# Shaping a minibinder against a DUF3572 protein

The target is a DUF3572 domain-containing protein from Alphaproteobacteria: MTRSVETPPGGAAHGLAIQGLSFIAEDMDRLGQFLALSGFGPAELRARAGDPAFLGGVLDFLLSDEALVVAFADWAAVDPASVLALRQKLPGGSIE

The starting minibinder is: PKIYTTFERRLLARFAILSAISPNKKLAERLLKTIKKYIKDASPENKEEFERQYKELEEKVKQQ

Predicted starting complex, target first:
């Protein structure tokens, strides 16, 4: 029985995806590519940005390109391998 | 009905993203700086609207 374990998988994945969304939004081209792929407008973004399934899609976008996910990982100060691992904690991943 | 350029639609998307990330004050302040910079390039017809939205969201972030 552990009283103070501070490694909640879902919380870290959610936080990383929020960082991913911010990273995308800071650049004109990344945001444009993300919106084109998703088909979302601003209203849909506002409604869905807290949705874990949407946030999984944010990480999928970043993982679609090796250079992109490496740049994101550097920006967020995390190991690039962590991005893939944490993606699996959000809906739409192949997690049992 | 309002007509927005592609640039302005992306700016609106940034406002939506800002609302979603705003509990993280540090990330919100970073995105606010980016939004402020881009508002300068909005069309004259829409700039006042974007400045109002910016001010509203800036206040929410500041009040956290």
């Amino acid at each position: 029985m552990t009283r103070s374990v501070e490694t909640p998988p879902g919380g870290a994945a959610h936080g990383l995806a929020i960082q991913g969304l911010s990273f995308i939004a800071e650049d004109m081209d990344r945001l444009g590519q993300f919106l084109a792929l998703s088909g979302f407008g601003p209203a849909e973004l506002r409604a869905r940005a807290g949705d874990p399934a949407f946030l999984g899609g944010v990480l999928d976008f970043l993982l679609s390109d090796e250079a992109l996910v490496v740049a994101f990982a550097d920006w967020a100060a995390v190991d690039p391998a962590s991005v893939l691992a944490l993606r699996q904690k959000l809906p739409g991943g192949s997690i049992e | 009905p309002k007509i927005y350029t592609t640039f302005e639609r992306r700016l609106l998307a940034r406002f939506a993203i800002l609302s979603a990330i705003s509990p993280n004050k540090k990330l919100a302040e970073r995105l606010l700086k980016t939004i402020k910079k881009y508002i300068k390039d909005a069309s004259p017809e829409n700039k006042e609207e974007f400045e109002r939205q910016y001010k509203e969201l800036e206040e929410k972030v500041k009040q956290q």

All structures and binding effects here come from computation rather than measurement.

## The middle of the binder's first helix

Q: What is the expected binding outcome of the binder change I17->Y?

A: Probably greatly diminished binding. I17 rests against target L21, A25 and L45, whereas the tyrosine variant finds no reliable placement. A large ring with a polar hydroxyl may fit poorly in this hydrophobic patch. The starting design remains the parent sequence, on which new variants are built.

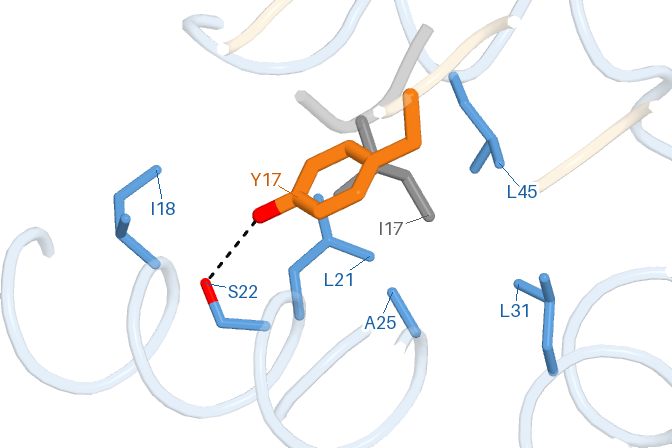
I17->Y, with the old side chain in gray, the new one in orange, and target residues including L21, A25 and L45 in blue. In every panel, a dashed line is a polar contact in that particular model; the discussion ignores those that don't recur across predictions.

Q: After A13->L, R14->W and L27->I, how well does this binder bind?

A: Probably far less well than before. In the parent sequence, A13 touches target L35, R14 hydrogen-bonds to the target backbone at A25 and D27, and L27 meets target I18, Q19, S22 and W75. The variant's position is too uncertain to show new contacts. Crowding is plausible, but no single change can be blamed.

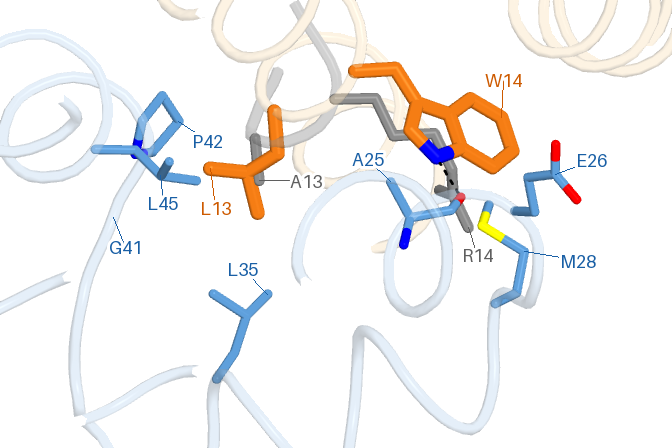
R14->W and A13->L near target A25, M28 and L35.

Q: What happens to affinity when A20->I is introduced?

A: Predicted affinity rises. A20 only grazes target I18 and A49, while isoleucine settles against target L21 and A49. The larger, branched side chain seems to fill hydrophobic space that a methyl group leaves open. This variant becomes the parent sequence.

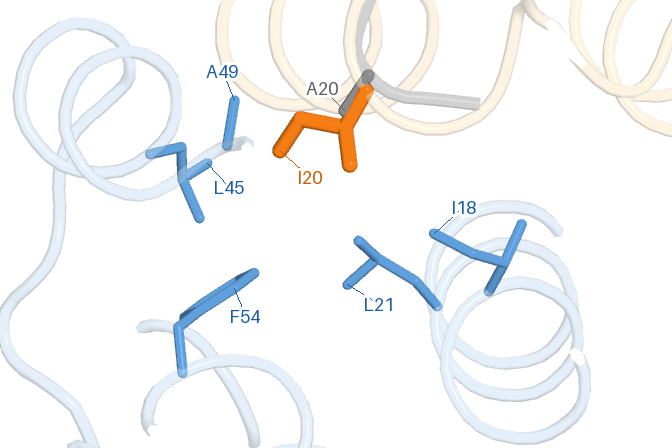
A20->I among target I18, L21, L45 and A49.

Q: How should R14->H, F15->L and T34->V affect complex formation?

A: It is predicted to be disfavored. H14 keeps the hydrogen bond to target A25's backbone but loses the one to D27. L15 gives up a faint contact with target R46, and V34 sets a nonpolar side chain against target E26, where threonine offers a hydroxyl. Binder I21 also slips off target L21. The cause is unresolved, and none of these changes is kept.

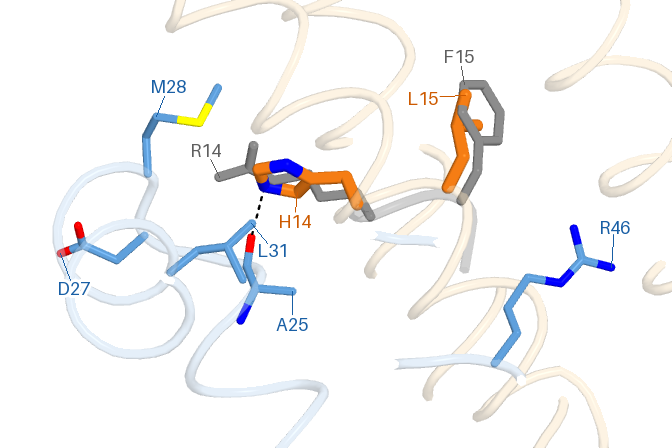
R14->H and F15->L with target A25, D27, M28 and R46.

Q: What are K2->R, L12->M, I20->A and T34->I likely to do to binding?

A: Likely diminish it. Binder position 2 stays off the interface, while M12 and I34 still meet target P42 and E26, respectively. Alanine at 20 retains target A49 but loses L21, which fits the earlier gain from isoleucine. Binder I21 and R30 also lose packing, however, so the reversal may not be the whole story.

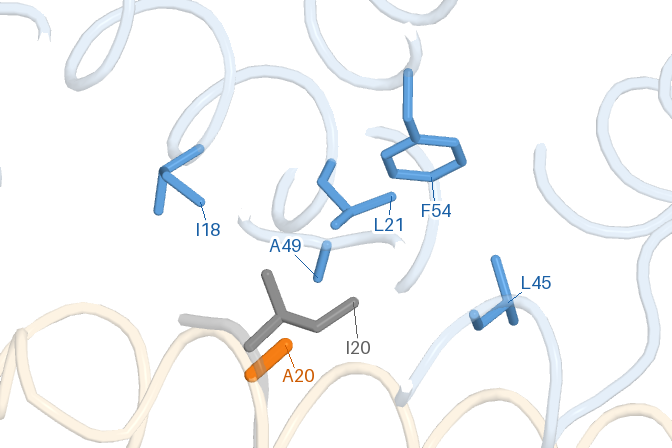
I20->A beside target L21, L45 and A49.

## Along the first helix, from target M28 to P42

Q: What is the expected binding outcome of F7->W, L12->F, A16->F and I20->P?

A: Probably sharply diminished binding. In the parent sequence, F7 touches target M28, L12 touches target P42, and A16 nestles against target P42, L45 and R46. The variant has no convincing bound arrangement. Phenylalanine may overfill alanine's space, and proline, which lacks a backbone amide hydrogen, may distort the helix where I20 meets target L21.

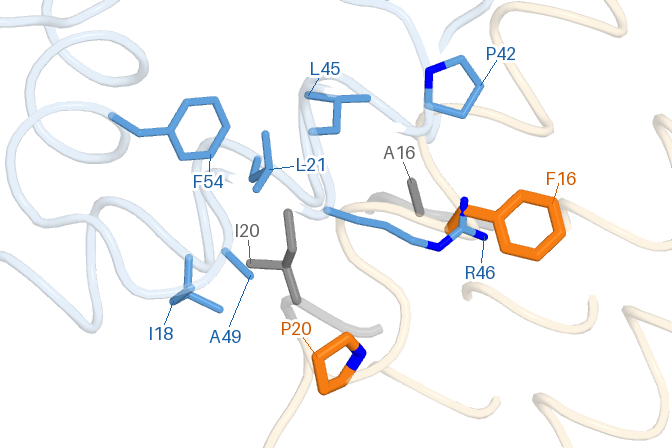
I20->P and A16->F, laid onto the earlier design's pose, near target L21, P42, L45 and R46.

Q: After R9->L, R14->N, A16->L and I17->F, how well does this binder bind?

A: Probably less well than before. L9 drops a marginal contact with target P42, N14 keeps the bond to target A25 but not D27, and L16 retains alanine's partners. F17 trades target A25 for target L31 and F34. Meanwhile, binder R10 gains a hydrogen bond to target M28's backbone, and binder T34 leaves target E26. The added bulk may shift the binder without seating it better.

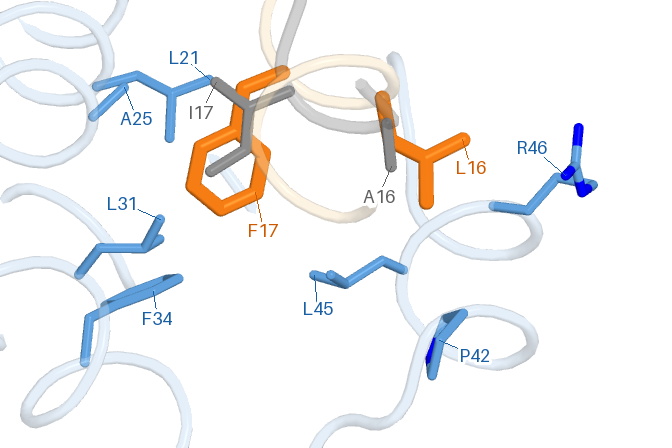
I17->F and A16->L with target L21, L31, F34, P42 and L45.

Q: What happens to affinity with R10->L, L12->Y, A16->I and R30->Y?

A: Modelled affinity falls steeply. L10 adds packing against target M28 and L31, Y12 gains a hydrogen bond to target R46, and I16 keeps alanine's neighbors. But Y30 replaces a salt bridge to target E26 with a hydrogen bond, and binder A13 loses target L35. The missing charge pair, or crowding at position 16, could outweigh the additions.

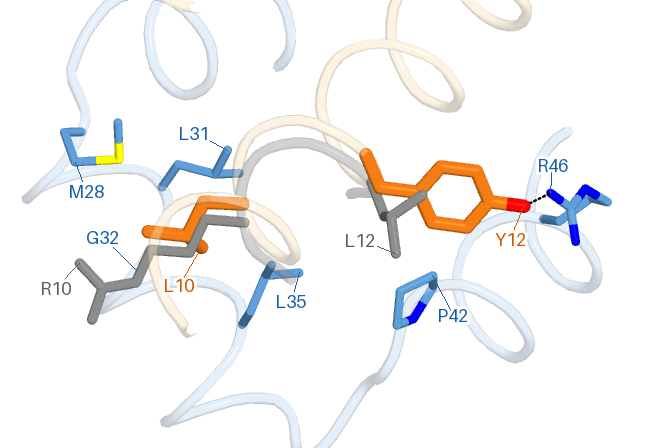
R10->L and L12->Y near target M28, G32, P42 and R46.

## Around target A25, E26 and M28

Q: How should E8->D, R14->Q and I21->V affect complex formation?

A: It is predicted to be favored. Binder position 8 makes no lasting contact either way. Q14 loses arginine's bond to target D27, keeps the one to A25 and leans on target M28, while V21 retains target I18 but releases L21. Binder R10 and L11 now touch target M28 too, with R10 hydrogen-bonding to its backbone. A closer fit there may explain the gain, though no change is isolated. All three enter the parent sequence.

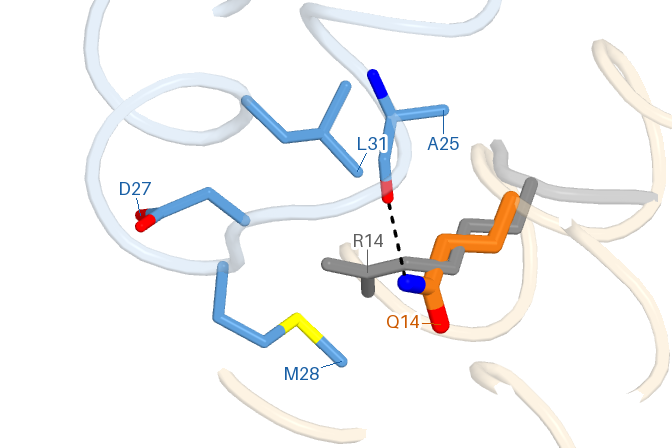
R14->Q beside target A25, D27, M28 and L31.

Q: What are Q14->K, R30->P and T34->Y likely to do to binding?

A: Likely diminish it greatly. K14 preserves glutamine's contacts and Y34 still meets target E26, although binder L11 leaves target M28. P30 loses arginine's salt bridge to target E26 and its contact with target W75. That loss, along with a proline inside the second helix, is a plausible cause.

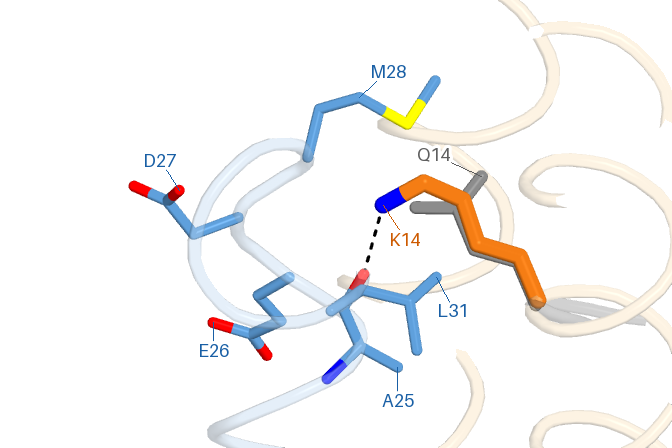
Q14->K with target A25, M28 and L31.

Q: What is the expected binding outcome of F7->H, A13->S, Y38->E and L57->M?

A: Probably improved binding. H7 and E38 lie against target M28, just as phenylalanine and tyrosine do. S13 keeps target L35 but loses target L31, binder L11 leaves target M28, and position 57 remains outside the interface on the binder's third helix. These contacts do not explain the improvement. All four changes are carried forward.

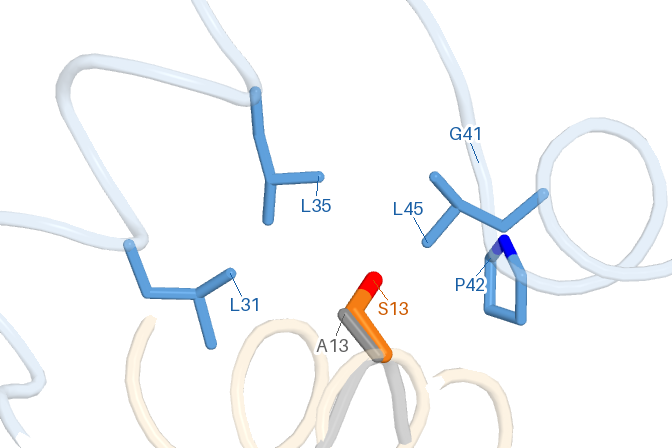
A13->S near target L31, L35 and P42.

## Both helices, from target P42 to W75

Q: After L12->M, S13->A, I20->A and L27->A, how well does this binder bind?

A: Probably less well than before. M12 keeps target P42, and A13 regains target L31. However, I20's packing against target L21, L45 and A49 disappears, as does L27's against target Q19, S22 and W75, leaving only glancing contacts. The alanines at 20 and 27 presumably bury too little surface.

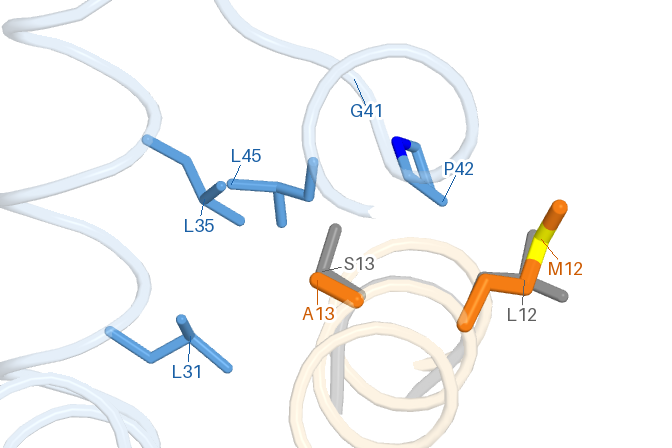
S13->A and L12->M with target L31, L35 and P42.

Q: What happens to affinity with R10->H, A16->P, I17->T and L27->F?

A: Computed affinity drops sharply. In the parent sequence, R10 bonds to target M28's backbone and forms a salt bridge with target D29, A16 and I17 share target L45, and L27 meets target W75. The variant cannot be placed with confidence. A lost charge, a helix-breaking proline and a smaller, more polar residue at 17 could all contribute.

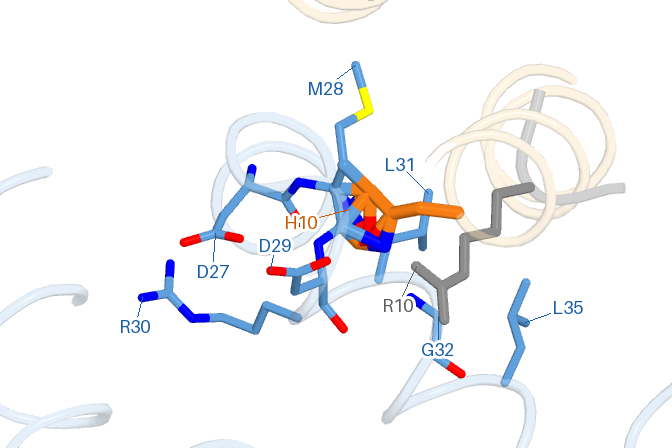
R10->H near target M28, D29 and G32.

Q: How should I20->M, L27->K and R30->H affect complex formation?

A: It is predicted to be strongly disfavored. M20 keeps target L21 and A49 but loses L45, and K27 keeps target W75 but loses Q19 and S22. H30, shorter than arginine and usually neutral, scarcely reaches target E26. That salt bridge goes, as does binder R10's with target D29, suggesting that both packing and charge pairing suffer.

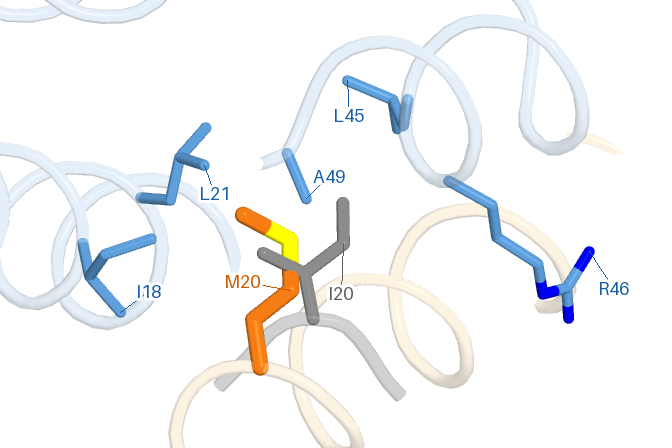
I20->M among target L21, L45 and A49.

Q: What are A16->Q, L27->F and E38->G likely to do to binding?

A: Likely weaken it greatly. Q16 holds target P42 but loses L45 and R46, F27 loses target S22, and G38 lets go of target M28, though binder L11 picks it up. The larger residues may fit their sites poorly, and glycine may loosen the second helix.

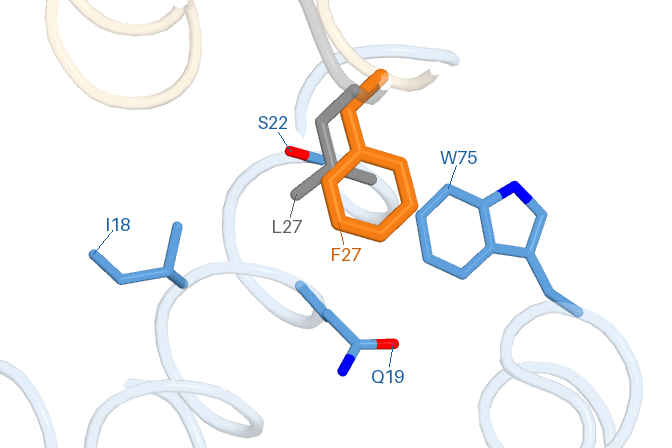
L27->F beside target I18, Q19, S22 and W75.

## The backbone of target A25

Q: What is the expected binding outcome of Q14->G?

A: Probably about unchanged binding. Q14 hydrogen-bonds to target A25's backbone and touches target M28 and L31, while glycine merely brushes target L31. Those contacts apparently bring little net benefit, perhaps because ordering a flexible, polar side chain and stripping its water also has a cost. The parent sequence keeps Q14.

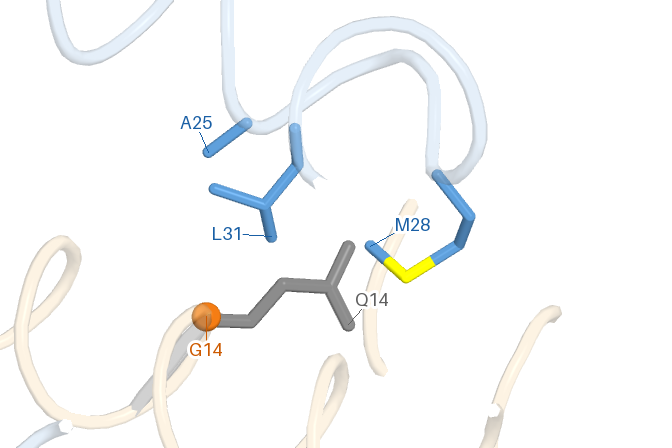
Q14->G with target A25, M28 and L31.

## The whole interface

The best design overall is: PKIYTTHDRRLLSQFAILSIVSPNKKLAERLLKTIKKEIKDASPENKEEFERQYKEMEEKVKQQ

It carries F7->H, E8->D, A13->S, R14->Q, A20->I, I21->V, Y38->E and L57->M. It is predicted to bind far better than the starting design, with a confidently modelled interface.

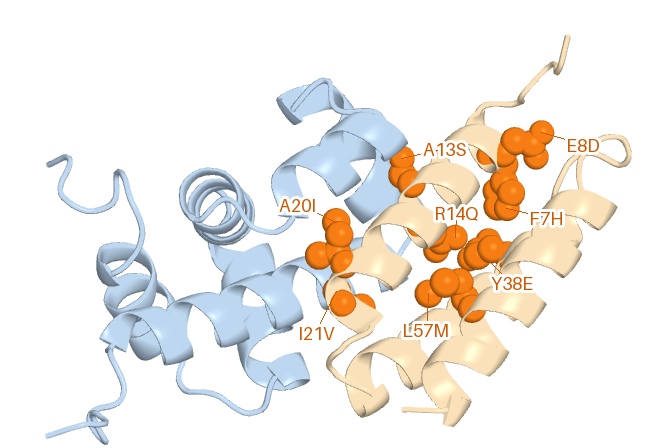
The final complex, with the target in pale blue, the binder in pale orange, and side chains that differ from the start as orange spheres.

The predictions favor a first helix with branched aliphatic side chains at binder positions 17 and 20, covering target L21, A25, L45 and A49. Single changes support this most directly: isoleucine beats tyrosine at 17 and alanine at 20. Evidence from combined changes, which is less certain, favors small residues at 13 and 16, facing target L35, P42 and L45.

With the same caution, the predictions favor leucine at binder position 27 against target Q19, S22 and W75, and arginines at 10 and 30 to pair with target D29 and E26. Position 14 can do without its side chain, and 7 and 38 accept polar residues beside target M28. The changes to avoid appear to be aromatic rings at 17, bulk at 13 or 16, alanine at 20 or 27, loss of the arginines at 10 and 30, and proline in either contacting helix.